The target is a DUF6984 domain-containing protein from unclassified Bacteroidota.

Target sequence: MRKLYQKEKLLINCILEGKSHEYDIENLYVSEMNDGGMGSLYFIMEDKDEHYRKMGRMIVEKQFLDTDNVPILVSLNVDEDGYLFELDIWRADFGIILEYPTC

Starting nanobody, numbered sequentially along the chain: QVQLVETGGGLVQAGGSLRLSCATSGFDLSNYASGWYRQAPGKERELVASIIRRDIIYYADSVKGRFTISRDNAKNTISLEMNSLKPDDTAVYYCNIRRSGDPGDDNWGQGTQVTVSS

The predicted pose of the binder on its target:
Amino acid sequence: MRKLYQKEKLLINCILEGKSHEYDIENLYVSEMNDGGMGSLYFIMEDKDEHYRKMGRMIVEKQFLDTDNVPILVSLNVDEDGYLFELDIWRADFGIILEYPTC
Amino acid sequence: QVQLVETGGGLVQAGGSLRLSCATSGFDLSNYASGWYRQAPGKERELVASIIRRDIIYYADSVKGRFTISRDNAKNTISLEMNSLKPDDTAVYYCNIRRSGDPGDDNWGQGTQVTVSS
Repeated sequence: MRKLYQKEKLLINCILEGKSHEYDIENLYVSEMNDGGMGSLYFIMEDKDEHYRKMGRMIVEKQFLDTDNVPILVSLNVDEDGYLFELDIWRADFGIILEYPTC
Repeated sequence: QVQLVETGGGLVQAGGSLRLSCATSGFDLSNYASGWYRQAPGKERELVASIIRRDIIYYADSVKGRFTISRDNAKNTISLEMNSLKPDDTAVYYCNIRRSGDPGDDNWGQGTQVTVSS
């Protein structure tokens, strides 16, 4: 469990565009997914009681190209209550990201 | 229980065509990345083609222009159409489904043999 890196904050705010005011990401905690170096994250909620969270919907998605022209798809998902749930990063060949996506 | 079953392999002459199919159950394919891999004897398993959301598709350079991957979410199938087959395409072909960032989401079929004779 850790806070977002600056590059992750920049990516999330970029893909949110005009929606960034709806999500306070500065103090959020994340855990890294074991996705082979594509950089996906779970967003962690700090509740007193254990809370069962389910995927709700994807709110934004943006395509990028890595330095070798392989497509990268970045999606931001919220749970059923509308709170940030995961940042999904897919390199089309499932390989390690060569350069973290930026706008 | 999650299952993937590959069909459509066989023996074919060089220049011929085959269509592989991967029947899946226990998944909602719209939420997963799908791929075809192959492994020839004595070689490492290699990605041949993948398809993710928004029909973003990747092909290995060795098959580009000859192979076509597709996904039918309603039928829970992933297909690989292979044209202009070469002896170097001989391998066991595996269907793979994965969810980025979730340990244990990597699911494999049993494989189907493709043999291309010269």

All structures and binding changes here are computational predictions, not laboratory observations.

Is the A33N mutant predicted to be a poorer binder than the starting design?

Result: No, a better one, and it becomes the current lead. In CDR1, Asn33 rests against the target's Trp90 and Phe94, just as alanine did, while the binder's Arg54 gains contact with the target's Leu73. The larger side chain may fit more snugly, but the contacts offer no clear explanation.

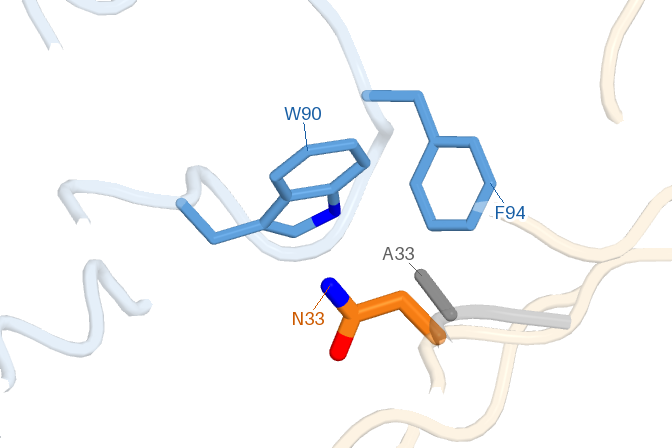
A33N beside the target's Trp90 and Phe94, with the old side chain gray, the new one orange and target residues blue. The close-ups each come from a single predicted structure, whose polar contacts are dashed; only those that persist from model to model count as bonds in the text.

Up, down or flat: predicted binding after R53I and G101Q?

Result: Down, so both are dropped. In CDR2, Arg53 formed salt bridges with the target's Glu61 and Asp88 and a hydrogen bond to its Ser75. Isoleucine keeps only the packing against target Leu73. Gln101 in CDR3 reaches target Glu86, which probably cannot compensate for the lost polar contacts.

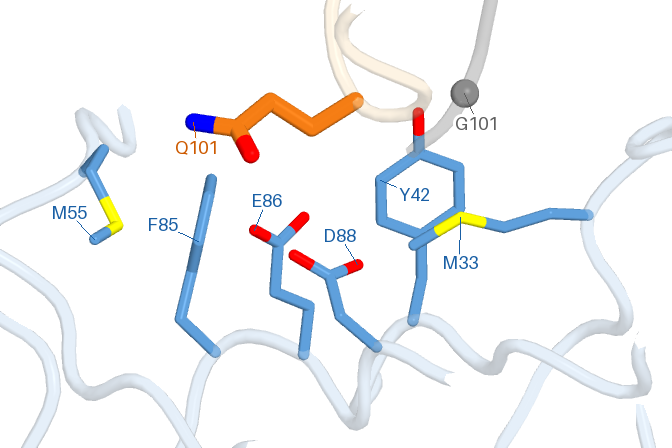
G101Q with target residues including Met33, Tyr42 and Glu86.

Does the mutant with R53F and S100A bind more tightly or more loosely than the current lead in the model?

Result: Much more loosely. Phe53 lies against the target's Met58 and Leu73 but has none of arginine's polar contacts. In CDR3, Ala100 loses serine's hydrogen bond to target Asp88. Either loss could matter, since both edits leave acidic groups with fewer partners.

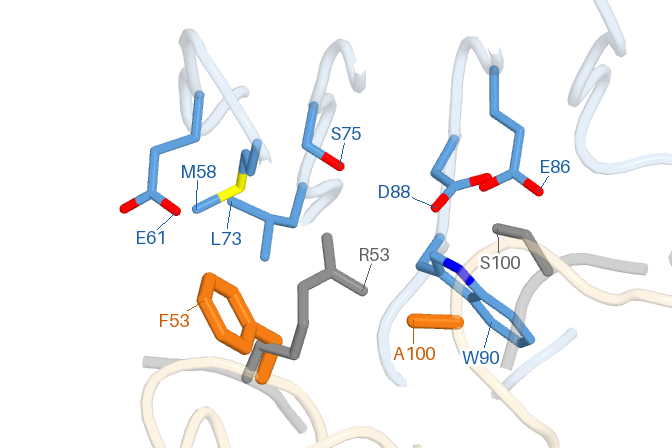
S100A and R53F near the target's Met58, Glu61, Leu73 and Asp88.

Do G35I and R98W weaken or strengthen the predicted grip on the target?

Result: They weaken it greatly. Gly35 in CDR1 grazed the target's Phe94, and Arg98 in CDR3 leaned on its Trp90 and Phe94. The added bulk may crowd this aromatic patch, but the mutant's placement is too uncertain to tell.

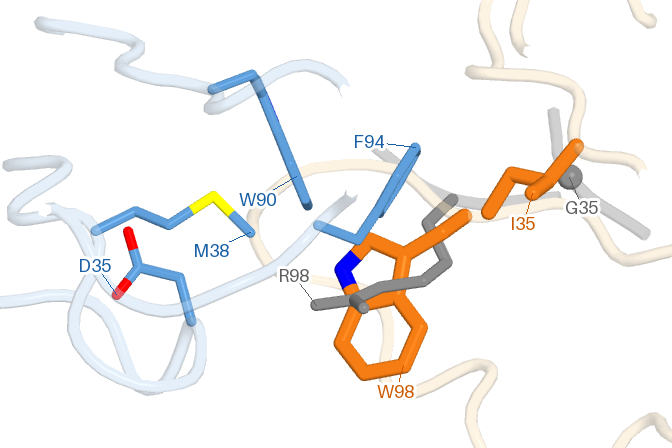
R98W and G35I with target residues including Trp90 and Phe94.

Would G101P with P103L be expected to bind more weakly than the current lead, or more strongly?

Result: Much more strongly, and this mutant takes the lead. Both CDR3 positions previously only brushed the target. Now Pro101 nestles against the target's Met33, Ser40, Asp88 and Trp90, while Leu103 contacts its Asn34 and Asp35 and makes a backbone-to-backbone hydrogen bond with Asn34.

Proline stiffens a loop but lacks a backbone NH, so moving it may both shape CDR3 and free a bonding group. The pair shares the credit.

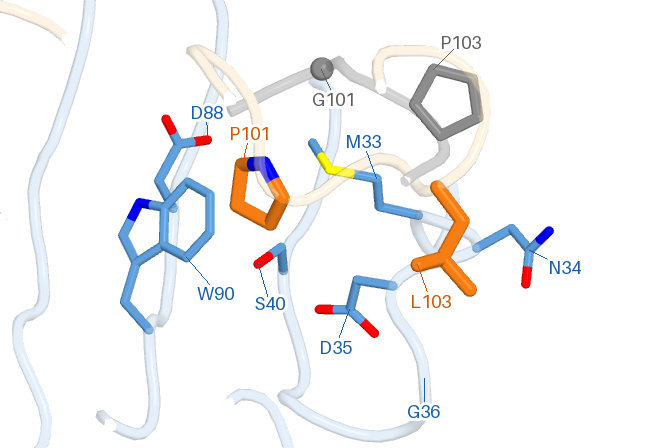
G101P and P103L near the target's Met33, Asn34, Asp35 and Trp90, with the old binder laid onto the new pose.

Do S100G and P101F make a poorer binder in the model?

Result: Yes, far poorer. Gly100, like serine, makes only glancing contact. Phe101 keeps the target's Met33 but trades its Ser40, Asp88 and Trp90 for Phe85 and Glu86. The binder's Asp102 also loses its hydrogen bond to target Tyr42, suggesting that a more flexible loop has shifted.

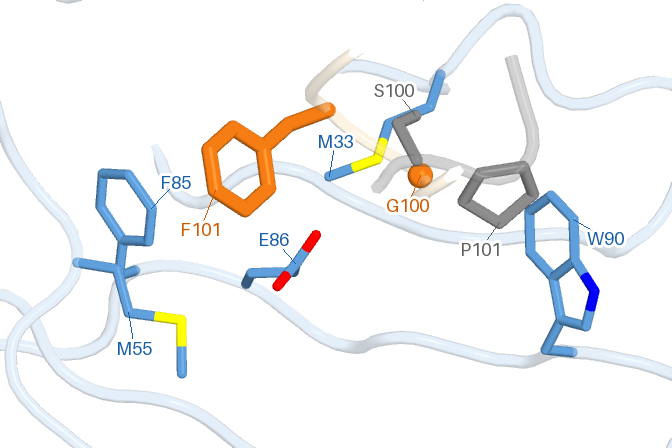
P101F and S100G near the target's Met33, Phe85, Glu86 and Trp90, with the old binder laid onto the new pose.

Up, down or flat: computed binding after N33T and I52T?

Result: Down. Thr33 preserves asparagine's contacts with the target's Trp90 and Phe94. In CDR2, Ile52 spanned the target's Leu73, Ala92 and Phe94, whereas the smaller, more polar threonine reaches only Leu73. Lost hydrophobic packing is the likelier cause.

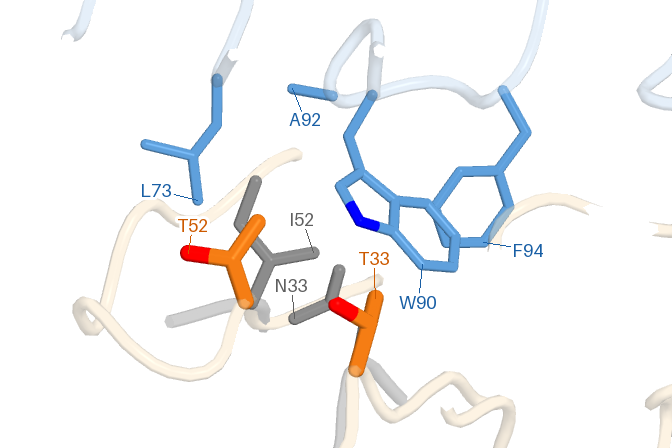
N33T and I52T beside the target's Leu73, Trp90, Ala92 and Phe94.

With N33P and R99W, is binding predicted to be tighter or looser?

Result: Looser. Pro33 still meets the target's Trp90 and Phe94. Arg99 in CDR3, however, lay against target Met55 and formed salt bridges with its Glu86 and Asp88, while tryptophan finds no lasting contact. That acidic pair probably favors a positive charge.

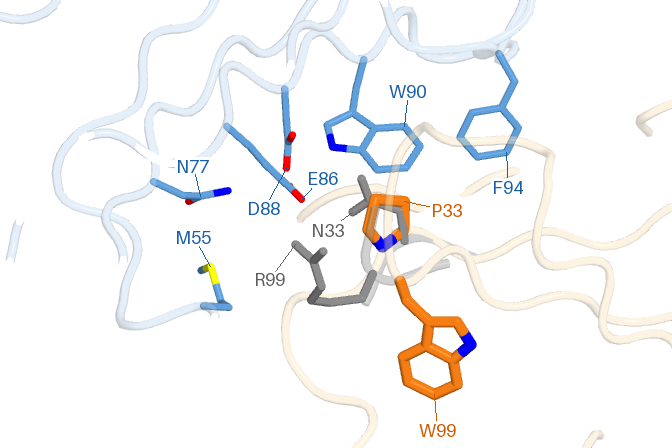
N33P and R99W with target residues including Met55, Glu86, Asp88 and Trp90.

Do R99L and L103P weaken or strengthen the modelled grip?

Result: They weaken it sharply. Leu99 gives up both salt bridges and only skims the target's Trp90. Pro103 still touches target Asn34 but loses the backbone hydrogen bond and the contact with target Asp35. CDR3 appears to lose two anchors at once.

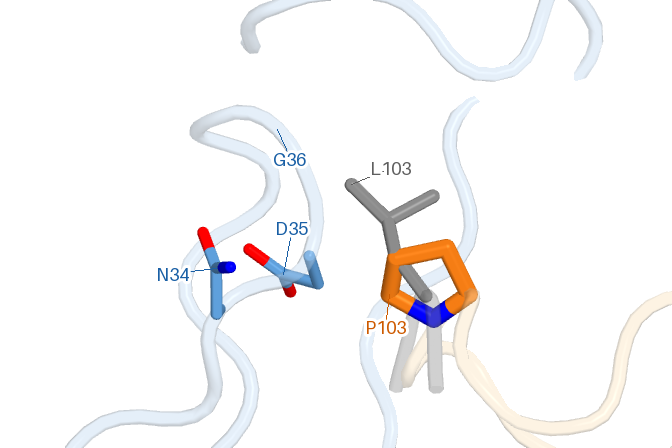
L103P beside the target's Asn34, Asp35 and Gly36.

Would N33W with S100F be expected to bind more weakly or more strongly?

Result: Much more weakly. Trp33 adds a hydrogen bond to the backbone of the target's Ala92, and Phe100 presses against its Asp88 and Trp90. Yet the binder's Leu47, Ser50 and Ile52 all lose contact with target Phe94. The large rings may displace the packing around them.

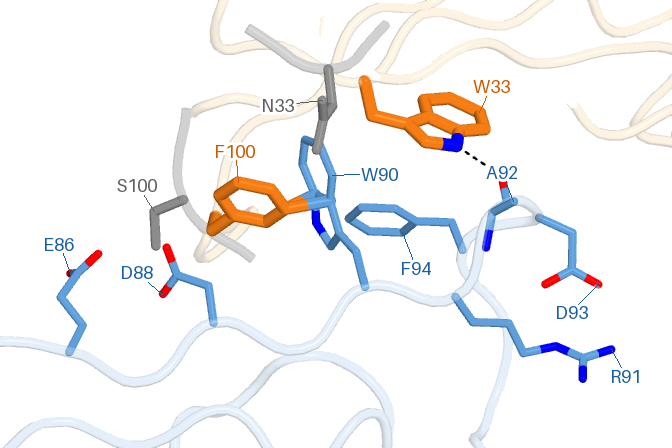
S100F and N33W near the target's Asp88, Trp90, Ala92 and Phe94.

Is the S50F mutant predicted to be a poorer binder than the current lead?

Result: Yes, a poorer one. Ser50 in CDR2 touched the target's Phe94 and hydrogen-bonded to the backbone of its Ala92. Phenylalanine keeps the first contact but has no hydroxyl for the second. A small polar group seems to suit this spot better.

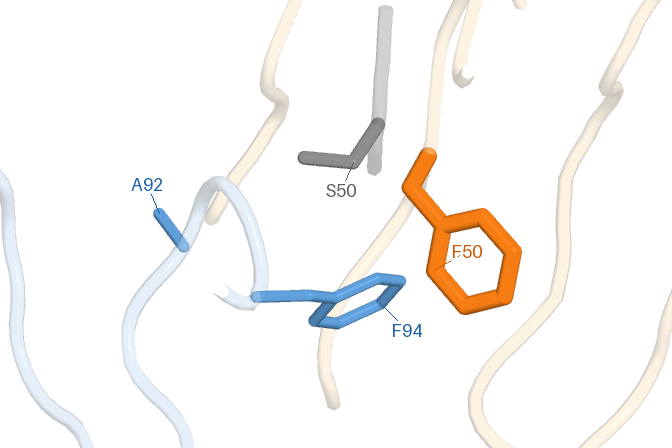
S50F beside the target's Ala92 and Phe94.

Up, down or flat: predicted binding after Y58F?

Result: Flat, so the current lead stays. In CDR2, either ring sits against the target's Val70, Ala92 and Asp93, suggesting that tyrosine's hydroxyl adds little.

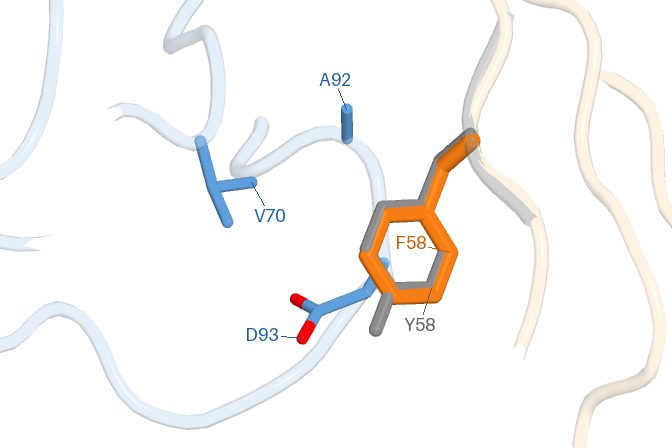
Y58F beside the target's Val70, Ala92 and Asp93.

Does the P101V mutant bind more tightly or more loosely in the model?

Result: Far more loosely. Valine exchanges proline's contacts with the target's Met33, Ser40, Asp88 and Trp90 for packing and a backbone hydrogen bond with its Glu86. The binder's Arg99 also loses its salt bridge to that glutamate. This lone edit shows that proline matters here, probably because its ring holds the loop in shape.

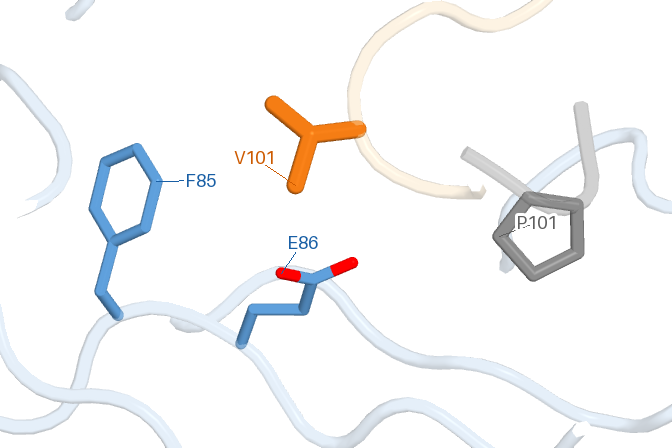
P101V near the target's Phe85 and Glu86, with the old binder laid onto the new pose.

Do S34G and D106Q weaken or strengthen the predicted grip?

Result: They strengthen it, and both join the current lead. Position 34 in CDR1 only grazes the target's Phe94 before and after, and position 106 in CDR3 has no persistent target contact either way. Nearby, the binder's Ile52 gains target Trp90 and its Arg53 gains target Leu73, though other contacts disappear. The effect may be indirect, and the contacts do not settle it.

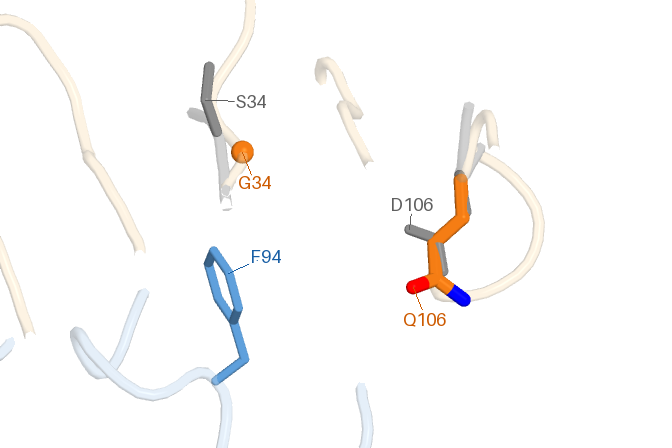
S34G and D106Q, shown with the target's Phe94.

Would the I52S mutant be expected to bind more weakly or more strongly?

Result: Much more weakly. Isoleucine covered the target's Leu73, Trp90, Ala92 and Phe94, while serine hardly reaches Leu73. Consistent with the earlier threonine mutant, this patch seems to need a substantial hydrophobic side chain.

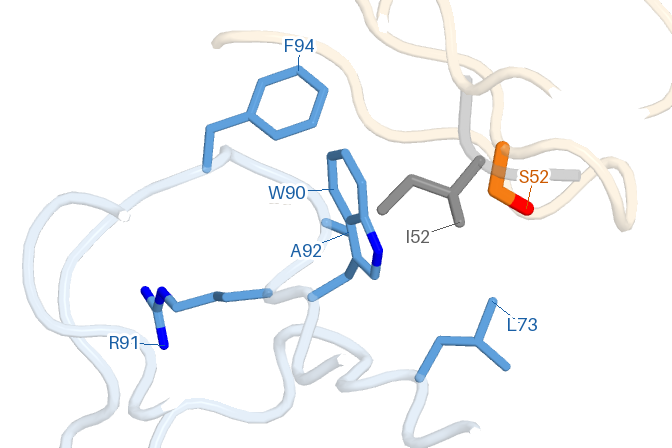
I52S beside the target's Leu73, Trp90, Ala92 and Phe94.

Does I56V make a poorer binder in the model?

Result: No, an equivalent one, and the current lead stays. In CDR2, valine keeps contact with the target's Pro71 but loses its Gln63 and Leu73. Those two contacts apparently contribute little.

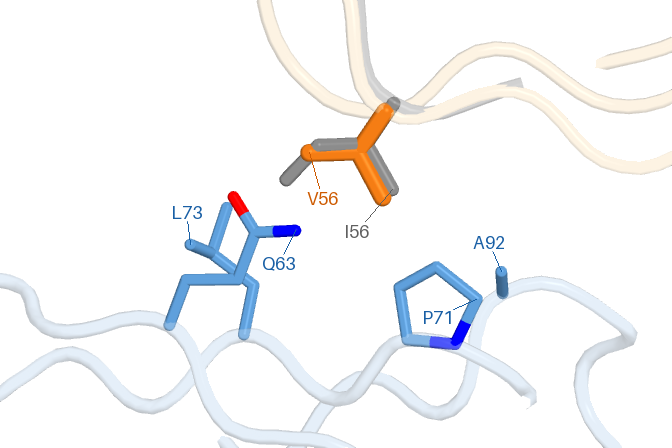
I56V beside the target's Gln63, Pro71 and Leu73.

The best design carries A33N, S34G, G101P, P103L and D106Q. It is predicted to bind far better than the starting nanobody, with a confidently modelled interface.

Final sequence: QVQLVETGGGLVQAGGSLRLSCATSGFDLSNYNGGWYRQAPGKERELVASIIRRDIIYYADSVKGRFTISRDNAKNTISLEMNSLKPDDTAVYYCNIRRSPDLGDQNWGQGTQVTVSS

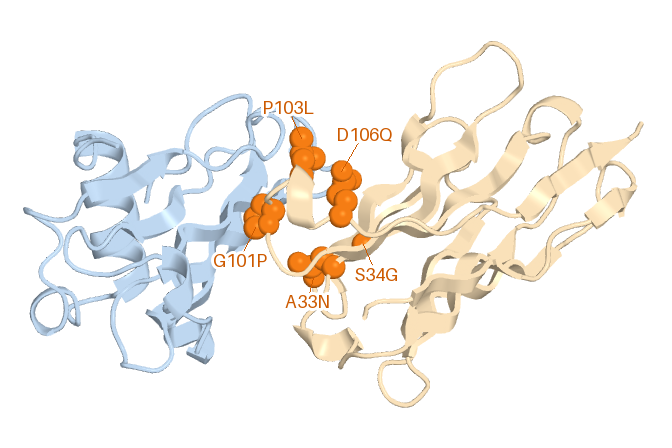
The final complex, with the target pale blue, the binder pale orange and side chains that differ from the start as orange spheres.

So what does this target want? The predictions favor hydrophobic cover for its Leu73, Trp90, Ala92 and Phe94, supplied by the binder's Ile52. Around that patch, they favor the binder's Asn33 against Trp90 and its small Ser50 bonded to the Ala92 backbone. Binder positions 56 and 58 tolerate modest trimming.

They also favor positive charges facing the target's acids, with binder Arg53 at Glu61 and binder Arg99 at Glu86, although neither arginine was replaced alone. In CDR3, they favor Pro101 against the target's Met33 and Trp90, followed by Leu103 with its backbone available to bond with target Asn34.

The predictions argue against shrinking the binder's Ile52, replacing its Pro101 or putting a bulky ring at position 50. Less directly, they warn against stripping those positive charges or crowding the target's Trp90 and Phe94 with large side chains.